Interviewer: The target is a pentapeptide repeat-containing protein from Chlorogloea sp. CCALA 695.

Target sequence: MYVDTNHLKETCLLEQEIDSLNSPIHFPRANLASIHLYGAYLVTAKLSAANLSGANLSQAILSCGDLSNANLIGANLSGAYLQKANIQKANLIATNLSNAELESANM

Starting minibinder: SKRKLKKLEKLLEEHKKKIEELKKKAEKAGGEKREGLERLLKKIKNFHKNETTQLEHFKENYDYQSEEAKVLILDYQIGLSERMSKVFEKILN

Predicted structure:
């Protein structure tokens, strides 16, 4: 009994490609300094180690997002939705978190 | 960014039609080929559902978002959808 190994390899590669497409929106280590992202819909976004210094993220929807190790120096996160977000090891010097929703956030 | 939004909507609608083509291809196949196509179909349907839901939520906040936010998010989502279109080409052609 012969197994078509080329068909199996093609299916496996396609399954892997589709799986990679189902990952959350991600910009790891991106340079987003001073970017204007007011109100951005970024639920579950992966922004680990991103440079967001001086960024305007006021009212951004970042629930369940990954901001671990991000540079948020001077960023504006006022009114942002950060429920369940990971903010561990982020640099929050001079970050504006007034009225941010931080329920269950990992700080 | 309205032009990018329309492009993304068109891609997702085209994928909906391609999903139906894939279903018919799987119904005609047998054995391990059918099982492979059905596994791919399940993953593709999940992708399409997730992208459609993401787009609905993005649109609920469309006018509230800055232009830079809309462009960043739409460019990313269009890129994912174009990669999925290439997956369809490999399966159906």
């Amino acid at each position: 009994m012969y197994v078509d190994t080329n068909h199996l390899k093609e299916t496996c590669l396609l399954e892997q490609e589709i799986d990679s497409l189902n990952s959350p929106i991600h910009f790891p280590r991106a340079n987003l300094a001073s970017i204007h992202l007011y109100g951005a819909y970024l639920v579950t976004a992966k922004l680990s180690a991103a440079n967001l210094s001086g960024a305007n993220l006021s009212q951004a929807i970042l629930s369940c997002g990954d901001l671990s190790n991000a540079n948020l120096i001077g960023a504006n996160l006022s009114g942002a939705y950060l429920q369940k977000a990971n903010i561990q090891k982020a640099n929050l010097i001079a970050t504006n978190l007034s009225n941010a929703e931080l329920e269950s956030a990992n700080m | 960014s309205k032009r990018k939004l329309k492009k993304l909507e068109k891609l997702l609608e085209e994928h909906k039609k391609k999903i139906e083509e894939l279903k018919k291809k799987a119904e005609k196949a047998g054995g391990e080929k059918r099982e492979g196509l059905e596994r791919l179909l399940k993953k593709i349907k999940n992708f399409h559902k997730n992208e459609t839901t993401q787009l609905e939520h993005f649109k609920e906040n469309y006018d509230y978002q800055s232009e830079e936010a809309k462009v960043l998010i739409l460019d990313y989502q269009i890129g994912l959808s174009e990669r999925m279109s290439k997956v369809f080409e490999k399966i159906l052609n």

Designer: Every structure and outcome here is computed, and none has experimental confirmation.

Interviewer: Would editing the binder's tyrosine 76 to glycine be preferred over the starting design, our baseline?

Designer: No, predicted binding is far weaker. From helix 3, Tyr76 lies against the target's Ile25, His26 and Phe27, hydrogen bonding to His26 and the loop's backbone. Glycine merely grazes target Pro24. Losing both the ring and its hydroxyl probably removes an anchor.

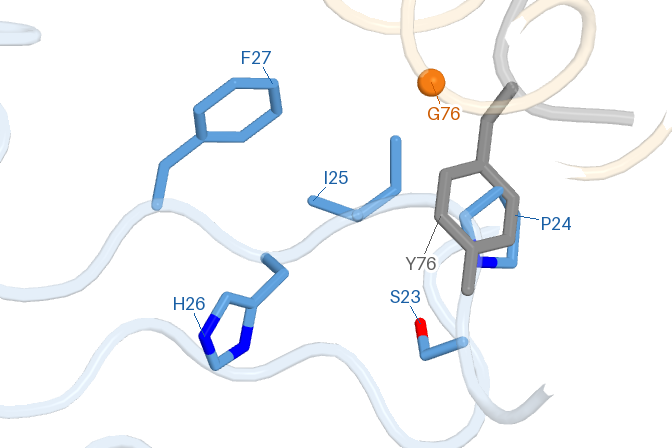
Tyrosine 76 to glycine beside target Pro24, Ile25, His26 and Phe27, with the old side chain gray, the new orange and the target blue. Dashes in these pictures mark polar contacts in a single prediction; some don't hold up in repeat predictions, and the text doesn't count them.

Interviewer: True or false: glutamate 89 to lysine would boost affinity.

Designer: False; predicted affinity goes down. Neither residue at this helix 3 position steadily touches the target. The binder's Tyr76 loses a hydrogen bond to the backbone of target His26, so the charge reversal may act indirectly.

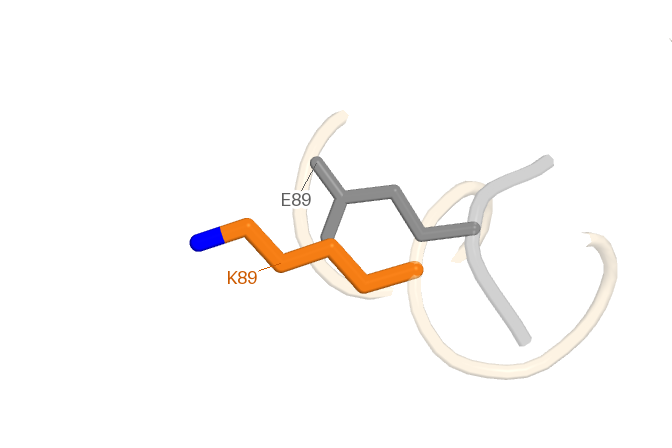
Glutamate 89 to lysine, with no target residue close enough to draw.

Interviewer: Would you anticipate weaker binding from leucine 40 to valine with phenylalanine 47 to glutamine?

Designer: Yes, much weaker, with no reliable placement predicted. Both sit in helix 2, where Leu40 meets target Leu14 and Glu15, and Phe47 meets target Leu21 and Asn22. A shorter side chain and a polar one may cover that helical surface poorly, but I can't separate their effects.

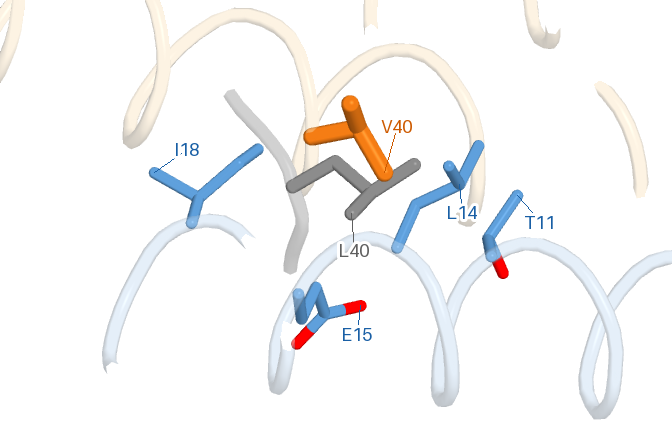
Leucine 40 to valine near target Thr11, Leu14, Glu15 and Ile18.

Interviewer: Would leucine 40 to glutamine with asparagine 61 to aspartate be preferred over the baseline?

Designer: No, it is predicted to bind far worse, and its position is uncertain. Glutamine brings a polar amide to where leucine meets target Leu14. Aspartate adds charge in helix 2, where Asn61 only brushes target Tyr41 and Ile61. Either could be responsible.

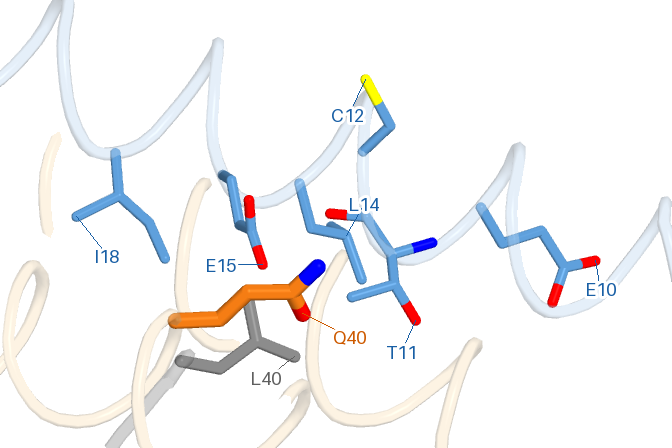
Leucine 40 to glutamine, overlaid on the earlier pose near target Leu14, Glu15 and Ile18.

Interviewer: True or false: lysine 33 to alanine with glutamine 65 to arginine would raise affinity.

Designer: False; predicted affinity drops sharply. Position 33, in helix 2, has no steady contact before or after. Gln65, in the loop before helix 3, rests on target Gly39 and Ala40 and hydrogen bonds to the Tyr41 backbone. Arginine bonds to the target's Tyr38 backbone instead, and the binder's Ser66 loses its bond there. I suspect that rearrangement, though the edits come together.

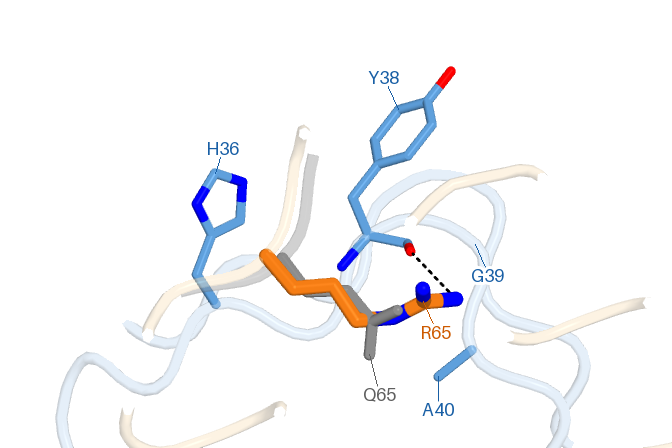
Glutamine 65 to arginine near target Tyr38, Gly39 and Ala40, with the old binder overlaid on the new pose.

Interviewer: Would you expect leucine 72 to glutamate to bind less well?

Designer: Yes, far weaker binding is expected, with no dependable pose. Leu72, in helix 3, nestles against target Phe27 and Leu37. Burying a charge among those hydrophobic side chains is probably costly.

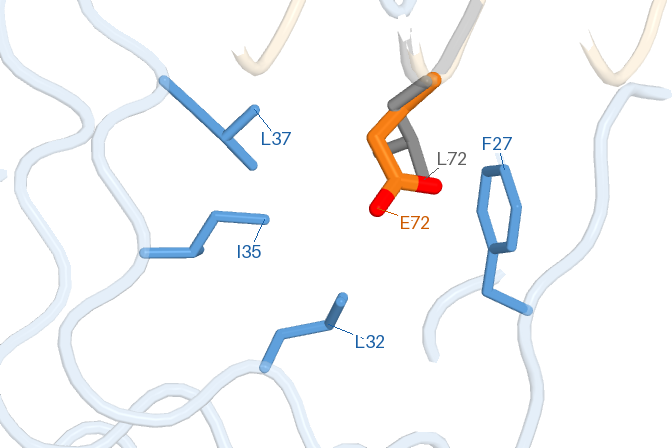
Leucine 72 to glutamate, overlaid on the earlier pose near target Phe27 and Leu37.

Interviewer: Would serine 66 to valine be preferred for engaging the target?

Designer: No, the baseline is predicted to bind much better, and the variant can't be placed with confidence. The binder's loop residue Ser66 hydrogen bonds to the target's His36 backbone and pairs backbone to backbone with Tyr38. Valine has no hydroxyl, and its branching may crowd this close approach.

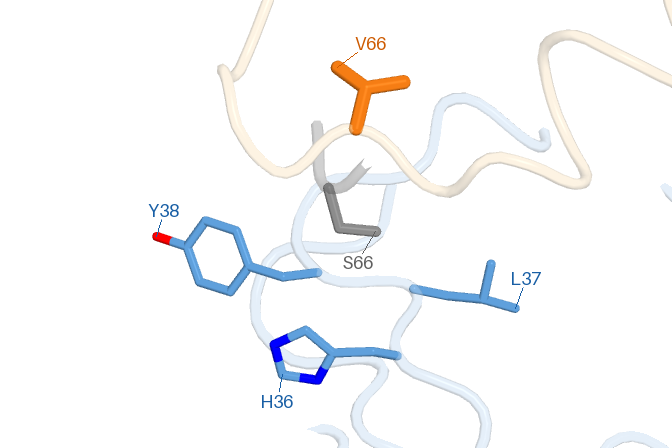
Serine 66 to valine, overlaid on the earlier pose near target His36, Leu37 and Tyr38.

Interviewer: True or false: leucine 72 to methionine would boost affinity.

Designer: False; predicted affinity falls steeply. Methionine keeps target Phe27 but loses Leu37, and the binder's Gln65 loses its bond to the target's Tyr41 backbone. Alongside the glutamate result, this suggests the site needs leucine's branched shape as well as its hydrophobicity.

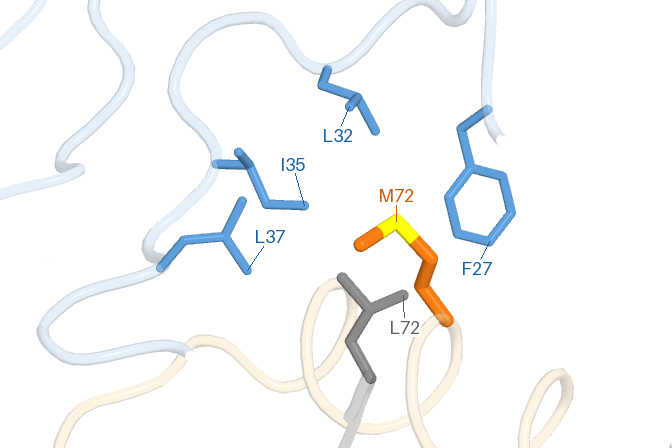
Leucine 72 to methionine near target Phe27, Leu32, Ile35 and Leu37.

Interviewer: Would you anticipate weaker binding from glutamine 65 to phenylalanine?

Designer: Yes, much weaker in the prediction. The ring lies against target Leu37 and Ala40 but cannot replace the amide's hydrogen bond to the Tyr41 backbone. The binder's Ser66 also loses its bond to target His36. Hydrophobic contact seems a poor substitute for these bonds.

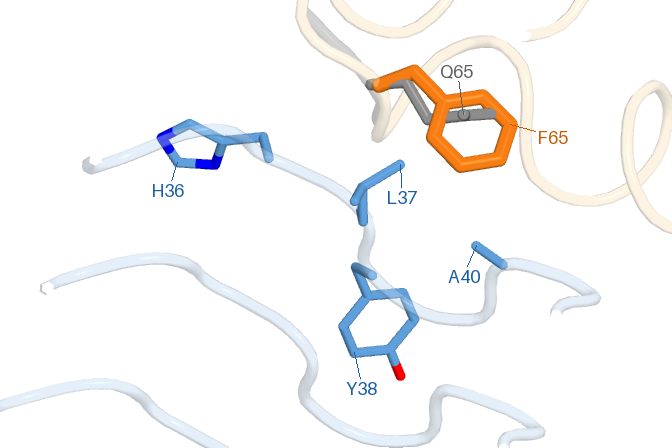
Glutamine 65 to phenylalanine near target Leu37 and Ala40, with the old binder overlaid on the new pose.

Interviewer: Would glutamine 77 to tyrosine be preferred over the baseline?

Designer: Yes, it is predicted to bind better, and it becomes the baseline. Gln77, in helix 3, has no lasting contact, whereas tyrosine reaches target Ile25. The ring probably covers more of that hydrophobic side chain, which the binder's Ile73 and Tyr76 already touch.

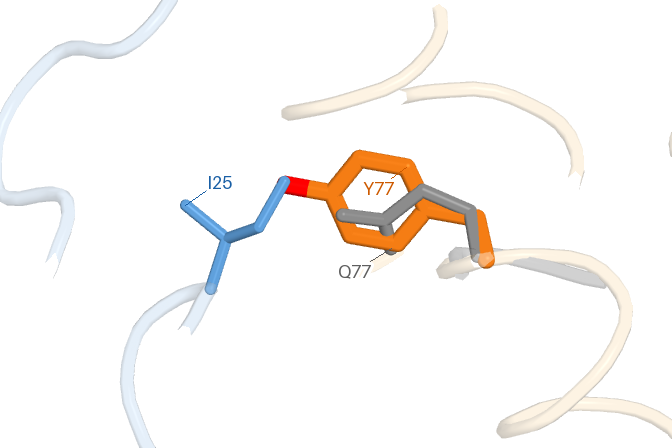
Glutamine 77 to tyrosine beside target Ile25.

Interviewer: True or false: glutamine 65 to leucine with tyrosine 76 to glutamine would raise affinity.

Designer: False; predicted affinity drops heavily, and no trustworthy pose emerges. Leucine cannot make Gln65's bond to the target's Tyr41 backbone, and glutamine lacks Tyr76's ring for target Ile25, His26 and Phe27. Both positions are sensitive in earlier trials, so both may contribute.

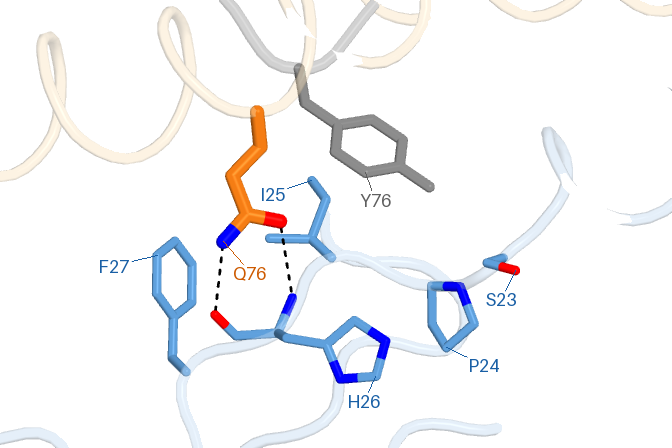
Tyrosine 76 to glutamine near target Ile25, His26 and Phe27.

Interviewer: Would you expect glutamine 54 to asparagine to bind less well?

Designer: No, comparable binding is expected, and the baseline stays. Gln54, in helix 2, now only skims target Tyr41, and the shorter asparagine has no steady contact. There is apparently little to lose.

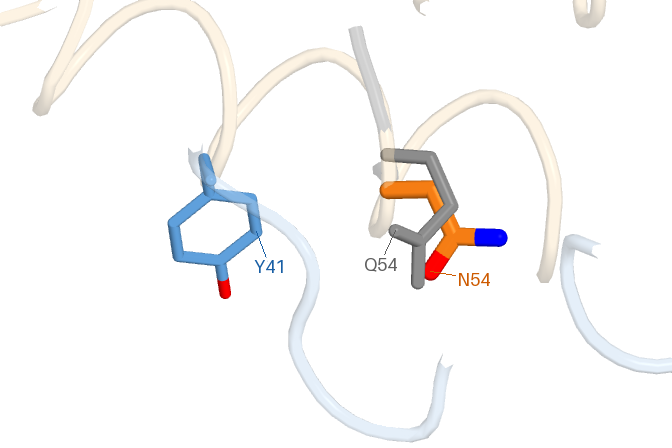
Glutamine 54 to asparagine near target Tyr41.

Interviewer: Would glutamate 32 to aspartate with glutamate 68 to tryptophan be preferred?

Designer: No, the baseline is predicted to bind better. Either residue at 32, in helix 2, only grazes the target around His7. Glu68, in helix 3, touches target Ile35 and His36 and hydrogen bonds to the His36 backbone. Tryptophan keeps Ile35 and gains Leu32 but gives up His36. That trade may be the cost, though this trial doesn't isolate it.

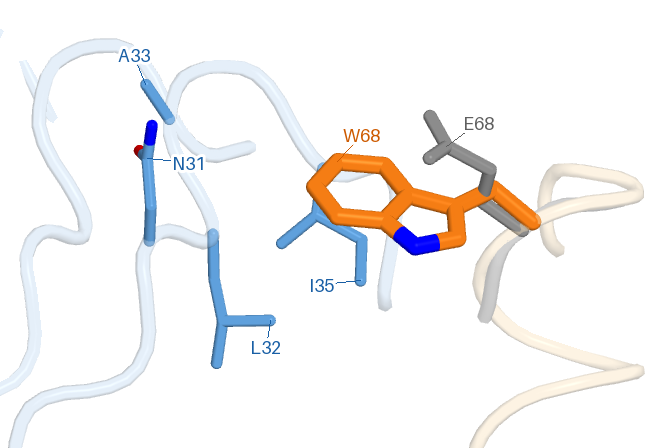
Glutamate 68 to tryptophan near target Leu32 and Ile35, with the old binder overlaid on the new pose.

Interviewer: True or false: lysine 24 to glutamate with tyrosine 64 to lysine would boost affinity.

Designer: True, predicted affinity goes up, and both edits join the baseline. Position 24, in helix 1, has no steady contact either way. Tyr64, ending helix 2, lies against target Tyr38, Gly39 and Gln59 and hydrogen bonds to Gln59, while lysine just brushes Tyr38 and Gly39. The contacts don't explain the gain, and neither edit can take sole credit.

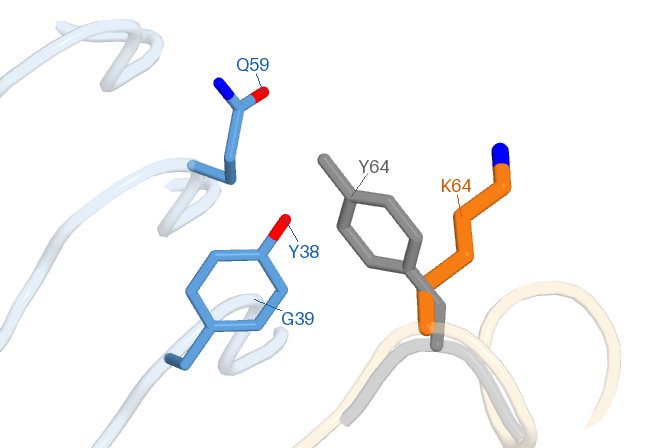
Tyrosine 64 to lysine near target Tyr38, Gly39 and Gln59.

Interviewer: Would you anticipate weaker binding from glutamine 65 to phenylalanine with glutamate 68 to aspartate?

Designer: Yes, far weaker binding is predicted. Phenylalanine again meets target Leu37 and Ala40 and forfeits the Tyr41 backbone bond. The shorter aspartate loses target His36 and hardly reaches Ile35. Phenylalanine alone is very damaging on the starting design, so aspartate's share is unclear.

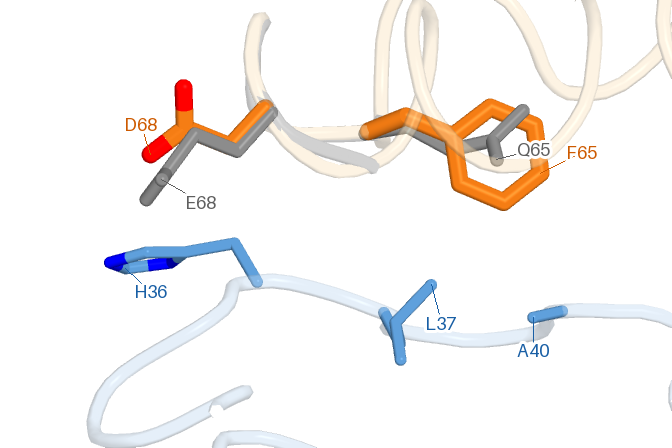
Glutamine 65 to phenylalanine and glutamate 68 to aspartate near target His36, Leu37 and Ala40, with the old binder overlaid on the new pose.

Interviewer: Would isoleucine 73 to valine be preferred over the baseline?

Designer: No, predicted binding is weaker. Ile73, in helix 3, spans target Ile25 and Leu42. Valine, one carbon smaller, keeps only Ile25, probably leaving a gap.

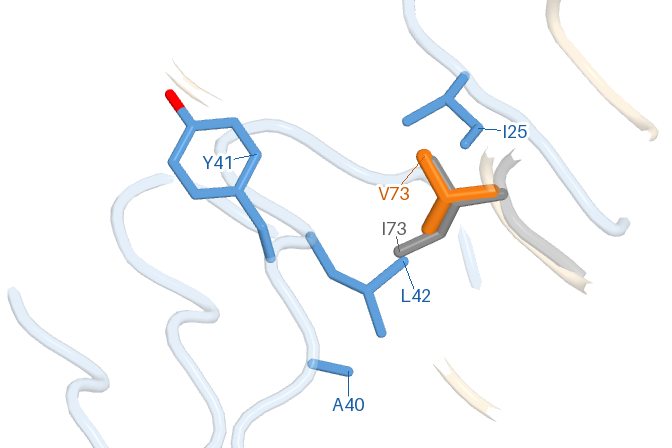
Isoleucine 73 to valine near target Ile25 and Leu42.

Interviewer: Which design is best overall?

Designer: The one carrying glutamine 77 to tyrosine, lysine 24 to glutamate and tyrosine 64 to lysine. It is predicted to bind better than the start, with a confidently modelled interface.

Final sequence: SKRKLKKLEKLLEEHKKKIEELKEKAEKAGGEKREGLERLLKKIKNFHKNETTQLEHFKENYDKQSEEAKVLILDYYIGLSERMSKVFEKILN

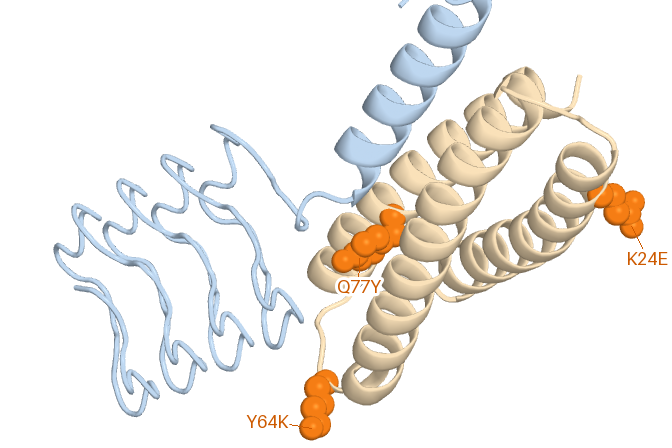
The final complex, with the target pale blue, the binder pale orange and side chains that differ from the start as orange spheres.

Interviewer: What does this target want from a binder?

Designer: The predictions favor well-fitted hydrophobic side chains on helix 3: Leu72 against target Phe27 and Leu37, Ile73 across Ile25 and Leu42, Tyr76 covering and hydrogen bonding to the loop around His26, and Tyr77 on Ile25. They also favor polar partners for the target's backbone between His36 and Tyr41: the binder's Gln65, Ser66 and, less certainly, Glu68.

Along the target's helix, they favor keeping the binder's Leu40 and Phe47, though these change only in paired edits. The binder's Arg39, Lys43 and Arg83 form modelled salt bridges with target Glu15, Asp19 and Glu17 respectively, but no trial tests them.

The predictions argue against charge or methionine at binder position 72, shrinking 73 or 76, and trading the hydrogen bonds at 65 and 66 for hydrophobic bulk.